Designing an antibody Fv against adenosylcobinamide kinase

The surface this antibody covers is a patch of helices and loops, rich in charged side chains and histidines, with a few exposed hydrophobic residues. It belongs to adenosylcobinamide kinase from a Deltaproteobacteria bacterium. All the structures and binding changes here come from computer prediction, and none has been measured in a laboratory.

Target sequence: MAEKEVIFFTGGARSGKSAAAQLEAEGLEGQLVYLATAEVRDDEMADRVKKHQLVRGARWSTLEEPLDLAGALRSIGEDKGGVLVDCLTLWTSNLLERHHGDVDSILAMVDEFISELQKRRLNVVVVTNETGSGIVPIEPLARSFRDLAGTINQRVAAVADRAYLVVSGLPLRLGKS

Starting Fv: VH: EVQLQESGAELMKPGASVKISCKATGYDLTKGTTEWIKQRPGHSLEWIGEIFLLLNKIYYNEKVKGKVTFTADASSNTAYMQLSSLTSEDSAVYYCARWDGGKKYWGQGTTLTVSS VL: DIELTQSPATLSVTPGDSVSLSCRASQSVSSFLHWYQQKSHESPRLLIKYASTLMSGIPSRFSGSGSGTDFTLSINSVETEDFGVYFCQQAYGYPYTFGGGTKLDIK

This is the structural model for those sequences.
């Protein structure tokens, strides 16, 4: 009956975009999956991830996937009310590291994720950072990260049903309508 | 063509330190990862870690943390791995490997022998 | 650490035979698994990246398949130049790890 949607949230650091995306996902019925792209590299990071899981509550389960978002979406049953992907910015960083800067291999994985989103098997809410400000990567490499992140954000936004820019906790609907 | 040249074989005493180099030609050290791999005689390959200058990230296998230090010199297109406090367990062939254009290239290996 | 178990440990074949080498991971590594060939006294050589992508310059008789925990390297019509040790490596979770290897002997 109700069609599945892909909803895109972007914004700067501390914009409230994650909270806005979580609120959007919590408007869905049923159990929710938090699909985390952050890499756990030490015990301190693991503790922070565990604390976030506890705060989200019983409606949420967590799936950690720093690389294969398409595979992660395929593994989630259609009985789930929705999936919150947090976030494309960290996903871009992970892909650059694990594909060793090979942009063609990275874009092939992005295309697989886009294909899974387009199937509309699941309600998916996607969070990212707005590129062009608020990110301070290493100087010699800033342009390539920014360009790739921008490309990924644009491709995901292009297949989303709704897109929002969050500023100071306030979502602004972007021009998909 | 990418070619990786490692420093030559080393014979070292226990407790010493050694710095193994990996010089690339035809490759920009700043564009991809450099990995270091250990192989003891009769054993499989063991991943020591990697340095990824594109994002200024270094990762060490926890088993070698405190023993190994990665550095790089972009002007000479050379990566380095320093091993400290050498023991007989450090005797092995050490490979560097680098990614370029979706391909992976290996150095010829540096044989390290730690003997009293 | 993610453990990779390769089987068989040794495989003896006649040139012209087709073979399959197995690599099993202790947990999912998605498609982030590489296959290497190492001949005596040589550096490893990447054959297949990301489970199934054949590297440029590697003969088409080599192929890879699988995802998640079970992976296979296949060699169709083995040639004498194929003898050596084959290693799988996962590049999904830190630290990256290698399997114990499969030695391919030519009769």
């Amino acid at each position: 009956m109700a069609e599945k949607e892909v909803i895109f949230f972007t914004g700067g650091a501390r914009s409230g975009k994650s909270a806005a995306a979580q609120l959007e996902a919590e408007g869905l019925e049923g159990q929710l999956v938090y699909l985390a792209t952050a890499e756990v590299r030490d015990d301190e990071m693991a503790d922070r991830v565990k604390k976030h899981q506890l705060v989200r509550g019983a409606r949420w389960s967590t799936l950690e996937e720093p690389l294969d978002l398409a595979g992660a979406l395929r593994s989630i049953g259609e009985d789930k009310g929705g999936v919150l992907v947090d976030c494309l910015t960290l996903w871009t960083s992970n892909l650059l590291e694990r594909h060793h800067g090979d942009v063609d291999s990275i874009l092939a994985m992005v295309d697989e994720f886009i294909s899974e989103l387009q199937k509309r098997r699941l309600n998916v809410v996607v969070v990212t950072n707005e590129t062009g400000s608020g990110i301070v990567p290493i100087e010699p490499l800033a342009r390539s990260f920014r360009d790739l992140a921008g490309t990924i954000n644009q491709r995901v936004a292009a297949v989303a049903d709704r897109a929002y820019l969050v500023v100071s906790g306030l979502p602004l609907r972007l021009g998909k309508s | 063509e990418v070619q990786l040249q490692e420093s030559g074989a080393e014979l070292m005493k226990p407790g010493a330190s050694v710095k193994i180099s990996c010089k690339a030609t035809g490759y920009d050290l700043t564009k991809g990862t450099t990995e270091w791999i250990k192989q003891r005689p009769g054993h499989s390959l063991e991943w020591i870690g990697e340095i990824f200058l594109l994002l200024n990230k270094i990762y060490y296998n926890e088993k070698v943390k405190g023993k190994v230090t990665f550095t790089a010199d972009a002007s000479s297109n050379t990566a380095y791995m320093q091993l400290s406090s050498l023991t007989s367990e450090d005797s092995a062939v050490y490979y560097c490997a680098r990614w370029d254009g979706g391909k992976k290239y290996w150095g010829q290996g540096t044989t390290l022998t730690v003997s009293s | 650490d993610i453990e990779l178990t390769q089987s068989p440990a040794t495989l003896s074949v006649t040139p012209g035979d087709s073979v399959s080498l197995s690599c099993r991971a202790s947990q999912s590594v998605s498609s982030f698994l590489h296959w290497y060939q190492q001949k005596s006294h040589e550096s490893p050589r990447l054959l297949i990246k990301y489970a199934s992508t054949l590297m440029s310059g590697i003969p088409s008789r080599f192929s890879g398949s699988g995802s998640g925990t079970d992976f296979t390297l296949s060699i169709n019509s083995v040639e004498t130049e194929d003898f050596g040790v084959y290693f799988c490596q996962q590049a999904y979770g830190y630290p990256y790890t290698f399997g114990g290897g499969t030695k391919l002997d030519i009769k």

HC and LC mark the antibody's heavy and light chains, each numbered sequentially, and residues without either label belong to the target. At the start, LC CDR-L3 gathers around R98, LC F32 lies against L67, H99 and M109, and HC T33 and HC W99 hold H100. Salt bridges join HC K57 to E97 and LC K49 to D102. Each mutant is built on the best design so far, the incumbent, and compared with it.

1. Q: What happens with HC K31->L in CDR-H1 and LC A91->T in CDR-L3? A: The mutant comes out behind in the prediction. Beforehand, HC K31 only grazes H100 and G101, and LC A91 only grazes R98. The mutant has no reliable modelled placement, so its contacts cannot be read, and the slight old ones do not explain the loss. The starting design remains the incumbent.

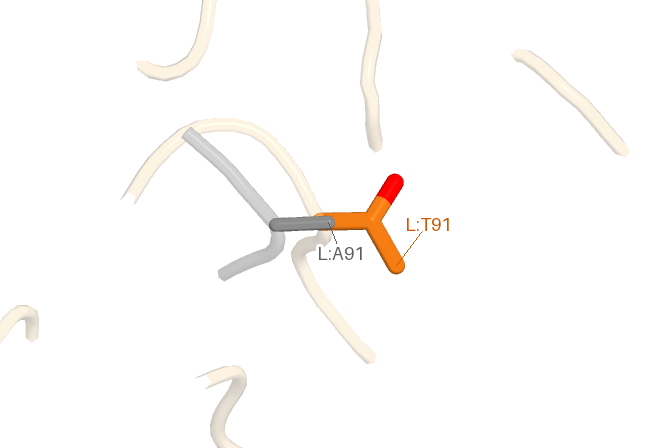
LC A91->T, with no target residue near enough to draw; in the close-ups, old side chains are gray, new ones orange and target residues blue. The close-ups each come from a single predicted structure, whose polar contacts are dashed; some don't hold up in repeat predictions, and the text doesn't count them.

2. Q: What if LC A91->T is paired with HC T34->S in CDR-H1? A: The modelled interaction gets stronger. HC 34 has no lasting target contact as either threonine or serine, while LC T91 brushes H100 as well as R98. Elsewhere, LC Y50 gains packing on S105 but gives up its hydrogen bond to the R98 backbone, and HC L55 leaves S93. A small shift in seating may be responsible, though the contacts offer no clear cause. Both swaps enter the incumbent.

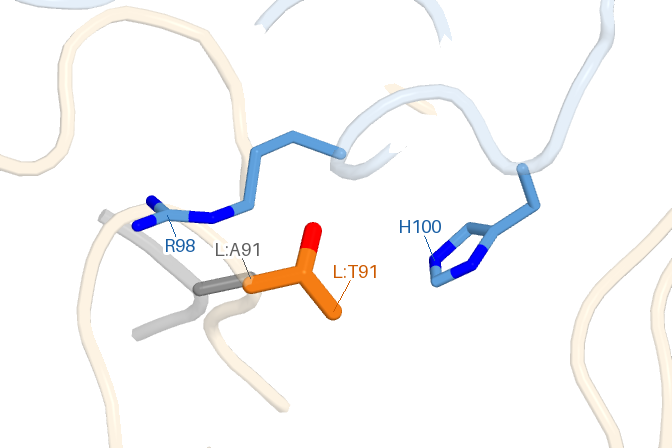
LC A91->T beside target R98 and H100.

3. Q: How do HC T30->W in CDR-H1 and HC L53->I in CDR-H2 fare? A: Predicted affinity decreases sharply. Neither original residue holds the target steadily, and the mutant cannot be placed with confidence. A bulky indole or a branch close to the backbone could disturb these loops, but that is conjecture. Neither swap is kept.

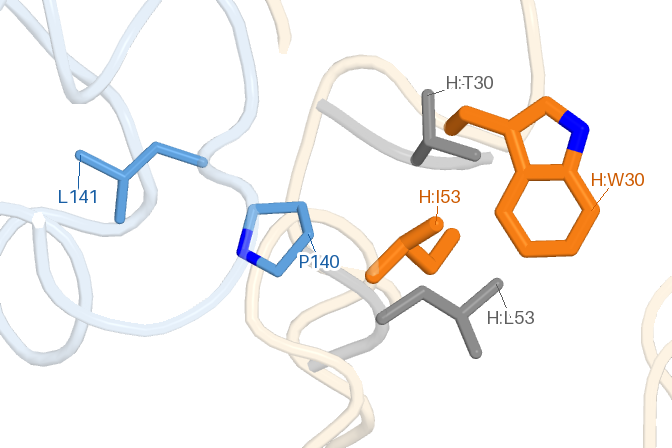
HC T30->W and HC L53->I, with target P140 and L141.

4. Q: What comes of HC T33->N in CDR-H1 with LC K49->N in the framework? A: The pair is predicted to weaken binding greatly. In the incumbent, HC T33 hydrogen-bonds to H100 and LC K49 forms a salt bridge with D102. No dependable complex emerges for the mutant. Asparagine lacks lysine's charge and reach, and puts its polar atoms in different places from threonine's hydroxyl, so either swap could account for the loss. The incumbent stays.

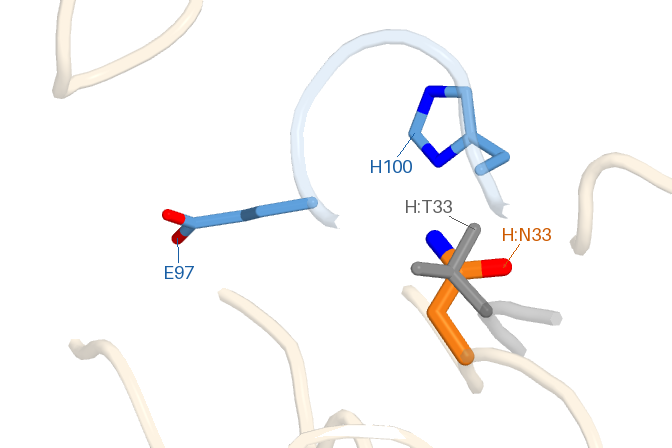
HC T33->N, with target E97 and H100.

5. Q: And HC K31->L together with HC L54->P in CDR-H2? A: This mutant comes out ahead in the prediction. HC 31 goes from no steady contact to packing against P140. HC L54 has only skimmed P140, L141 and A142, whereas proline settles on L141, and HC F52 moves from L96 to L141 as well. LC Y96 and the backbone of LC T91 gain hydrogen bonds to R98, while those from HC W99 to H100 and LC Y50 to H99 disappear. Nonpolar side chains plausibly suit the hydrophobic P140 and L141, although mutant 1 shows that HC L31 does not help in every setting. Both swaps are carried forward.

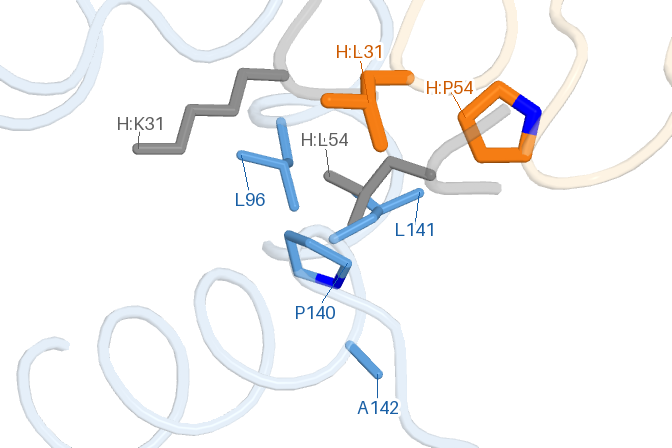
HC L54->P and HC K31->L, with target L96, P140, L141 and A142.

6. Q: What do the neighbouring CDR-L3 swaps LC Y92->V and LC G93->W do? A: The modelled interaction gets much weaker. LC Y92 has been packing on E65 and L67, hydrogen-bonding to E65, and binding R98 through its backbone, with LC G93 just touching R98. The mutant's pose is too uncertain to interpret. Valine has neither ring nor hydroxyl, and tryptophan may crowd a spot that glycine fits, but the two effects cannot be separated. Both are discarded.

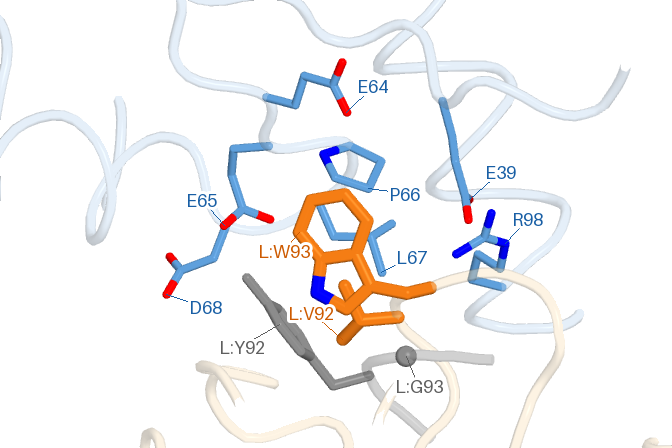
LC Y92->V and LC G93->W, with target residues including E65, L67, D68 and R98.

7. Q: What about HC D28->T and HC L29->F in CDR-H1? A: Predicted affinity increases. Neither position makes steady contact with the target, before or after. Yet HC L31 shifts from P140 to L141, HC L55 also packs on L141, and HC T33 regains a hydrogen bond to H100. The effect is presumably indirect, through the shape of the loop that presents HC 31 and HC 33. This mutant becomes the incumbent.

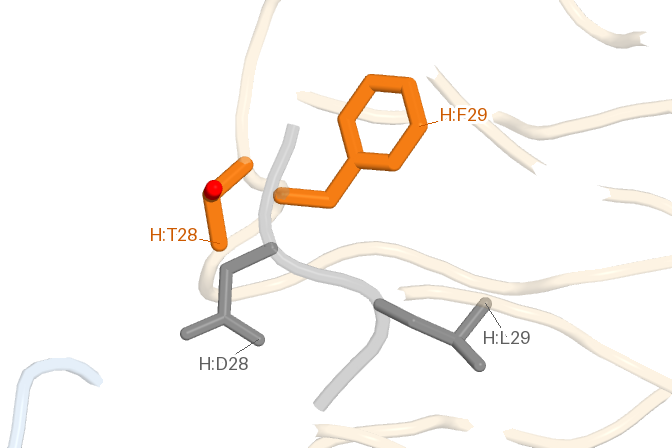
HC L29->F and HC D28->T, with the old binder laid onto the new pose and no target residue near enough to draw.

8. Q: Where do HC L55->Y in CDR-H2 and LC F32->W in CDR-L1 lead? A: They are predicted to weaken binding. Tyrosine packs on L141 as leucine does, and tryptophan keeps L67, H99 and M109 while adding R98. LC Y50 recovers its hydrogen bond to H99, but HC Y59 loses one to E97. The larger rings may nudge the interface out of register, though the contacts do not settle the matter. The incumbent holds.

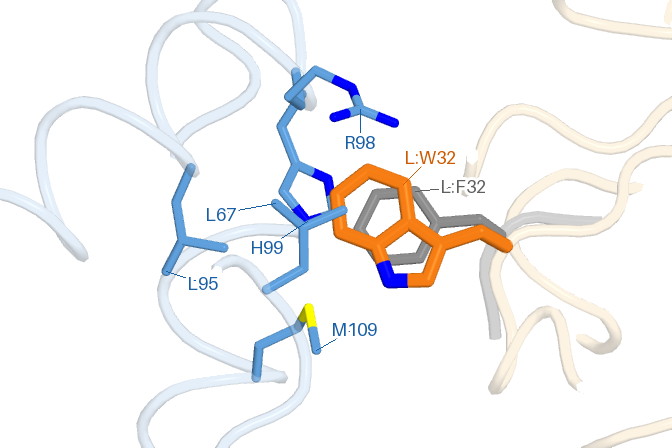
LC F32->W, with target L67, L95, R98, H99 and M109.

9. Q: How does the complex respond to HC T33->D and LC T91->S? A: It falls far behind in the prediction. HC T33 has been packing on and hydrogen-bonding to H100, and the LC T91 backbone bonding to R98. The mutant yields no trustworthy pose. Aspartate brings negative charge near E97, but neutral asparagine also accompanies a large loss in mutant 4, so threonine's shape may be what counts. With a second swap present each time, this remains an inference. Both threonines stay.

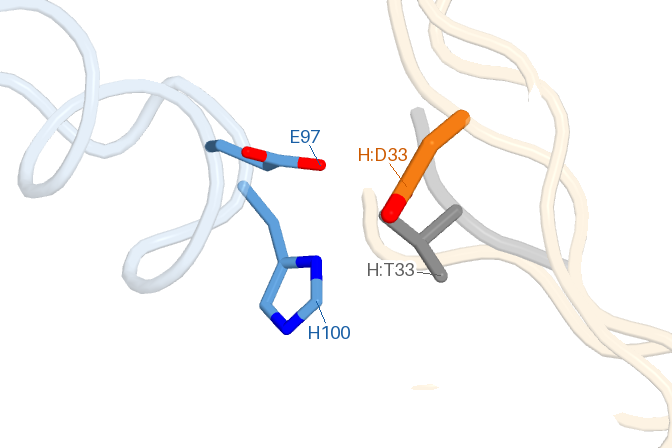
HC T33->D, with target E97 and H100.

10. Q: What follows from HC K57->S in CDR-H2 and HC D100->P in CDR-H3? A: Predicted affinity drops steeply. HC K57 lies along E97 and forms a salt bridge with it, whereas the short, neutral serine hardly reaches E97 or R41. HC 100 goes from no steady contact to brushing the target's H100, and LC Y50 gains a hydrogen bond to H99. The missing charge pair is the likeliest cause, although proline could also distort CDR-H3. The incumbent is unchanged.

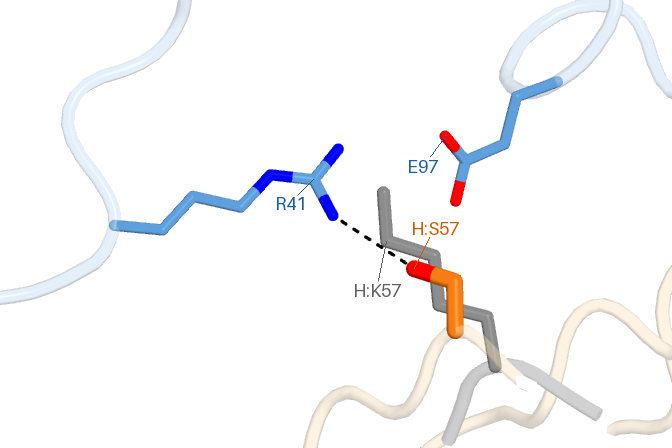
HC K57->S, with target R41 and E97.

11. Q: Suppose HC L31->K is combined with HC Y59->H in CDR-H2? A: The modelled interaction becomes far weaker. Leucine's packing on G101 and L141 gives way to a lysine that merely grazes H100 and S144. Histidine preserves the hydrogen bond to E97 but not tyrosine's packing on R41. HC F52 picks up H100, while LC T91 and LC Y96 lose their hydrogen bonds to R98. Lost packing at either site could contribute, and neither swap is retained.

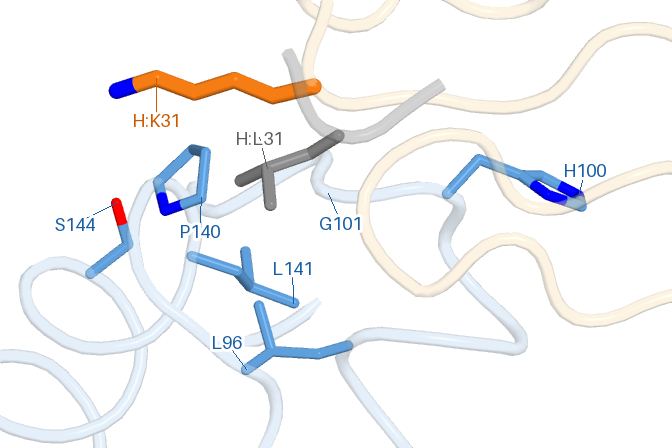
HC L31->K, with target residues including H100, G101, L141 and S144.

12. Q: What if HC L31->K comes with LC T91->A? A: Again the mutant is predicted to weaken binding by a wide margin. Lysine finds no steady partner in place of G101 and L141, and position LC 91 trades its backbone hydrogen bond to R98 for a faint touch. LC Y50 leaves S105. HC F52 gains L96 and H100, and HC W99 bonds to H100, evidently without compensating. This exactly reverses the swaps of mutant 1, so the same leucine and threonine that lose in the starting design are favored here. Their value seems to depend on the surrounding residues. The incumbent keeps both.

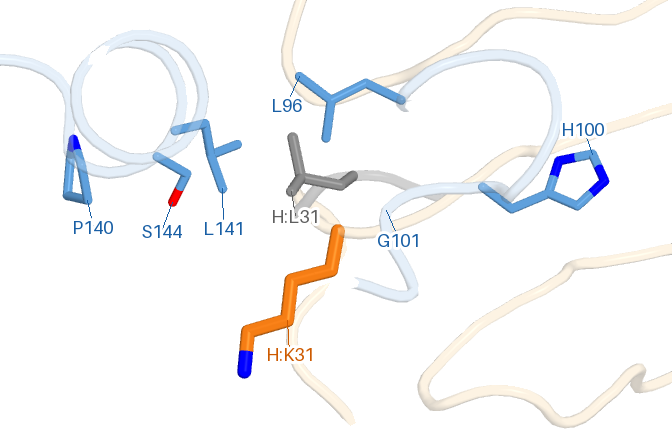
HC L31->K, with target residues including L96, H100, G101 and L141.

13. Q: What is the effect of LC S30->A in CDR-L1 and LC Y96->G in CDR-L3? A: Predicted affinity is essentially unchanged. Alanine still packs on D68 but cannot make serine's hydrogen bond, and glycine gives up tyrosine's hydrogen bond to R98. Those bonds appear dispensable, perhaps because water can satisfy the same charged groups. With no gain, the incumbent stays.

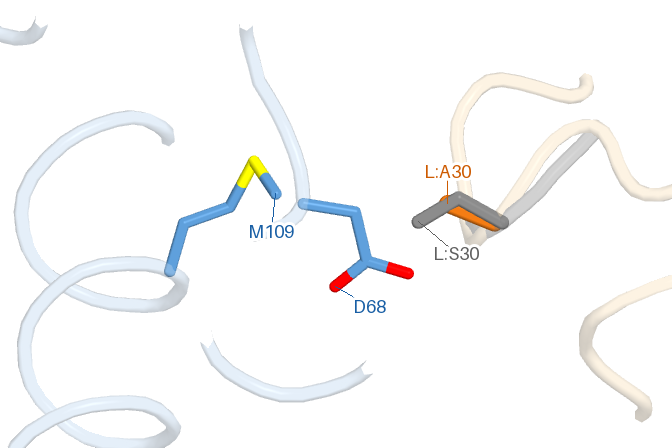
LC S30->A, with target D68 and M109.

14. Q: How do HC G102->F in CDR-H3 and LC Y94->H in CDR-L3 turn out? A: The mutant comes out a long way behind in the prediction. HC G102 lightly touches the target's D102, but phenylalanine makes no steady contact. The smaller histidine keeps tyrosine's packing on R98 and loses R41. HC W99 gains D102 and LC F32 gains R98, but the hydrogen bonds from HC T33 to H100 and LC T91 to R98 vanish, as does HC K57's packing on E97. Such scattered changes suggest a shifted interface, which either swap might cause. Neither is kept.

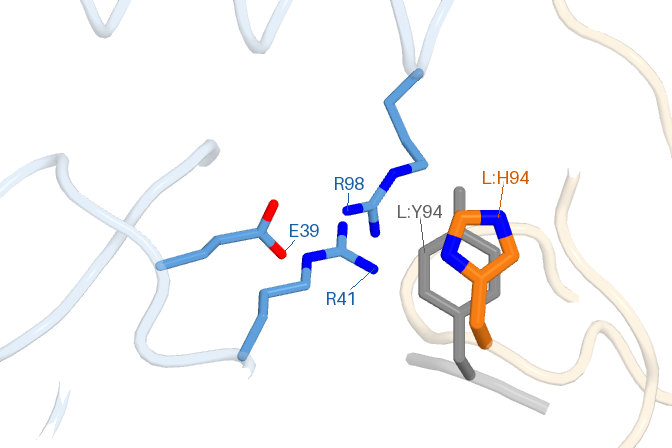
LC Y94->H, with target E39, R41 and R98.

The best design is mutant 7, which is far ahead of the start in the prediction and has a confidently modelled interface. It carries HC D28->T, L29->F, K31->L, T34->S and L54->P, plus LC A91->T.

Final Fv: VH: EVQLQESGAELMKPGASVKISCKATGYTFTLGTSEWIKQRPGHSLEWIGEIFLPLNKIYYNEKVKGKVTFTADASSNTAYMQLSSLTSEDSAVYYCARWDGGKKYWGQGTTLTVSS VL: DIELTQSPATLSVTPGDSVSLSCRASQSVSSFLHWYQQKSHESPRLLIKYASTLMSGIPSRFSGSGSGTDFTLSINSVETEDFGVYFCQQTYGYPYTFGGGTKLDIK

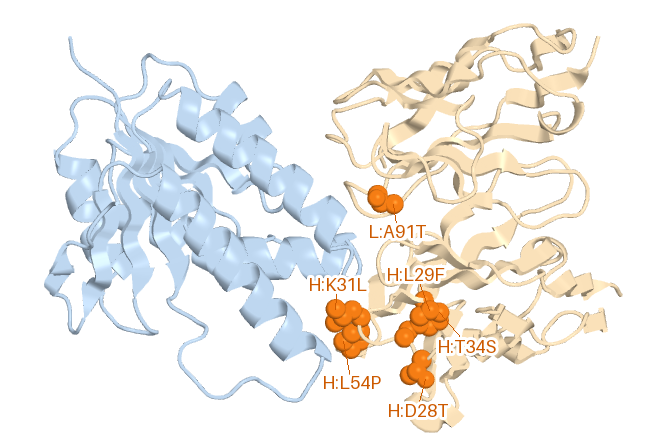
The whole final complex, with the target pale blue, the binder pale orange and side chains that differ from the start as orange spheres.

What does this target want from a binder? Since the swaps all come in pairs, single-position advice is inferred. The predictions favor compact nonpolar residues around L141, namely HC L31, P54 and L55, with HC T28, F29 and S34 as possible indirect support. They favor threonine at HC 33 for H100, and lysines at HC 57 and LC 49 facing E97 and D102. Aromatics carry much of the rest: LC Y92 on E65 and L67, LC Y94 and HC Y59 on R41, and LC F32 on L67, H99 and M109. R98 is held by LC Y94 and the backbones of LC T91 and Y92, while the hydrogen bonds of LC S30 and Y96 look optional.

The predictions argue against lysine at HC 31 once the L141 contacts have formed, against removing the salt bridges, and against shrinking the tyrosines at HC 59, LC 92 and LC 94. Extra bulk is no shortcut either, as every mutant that introduces tryptophan is predicted to bind less well.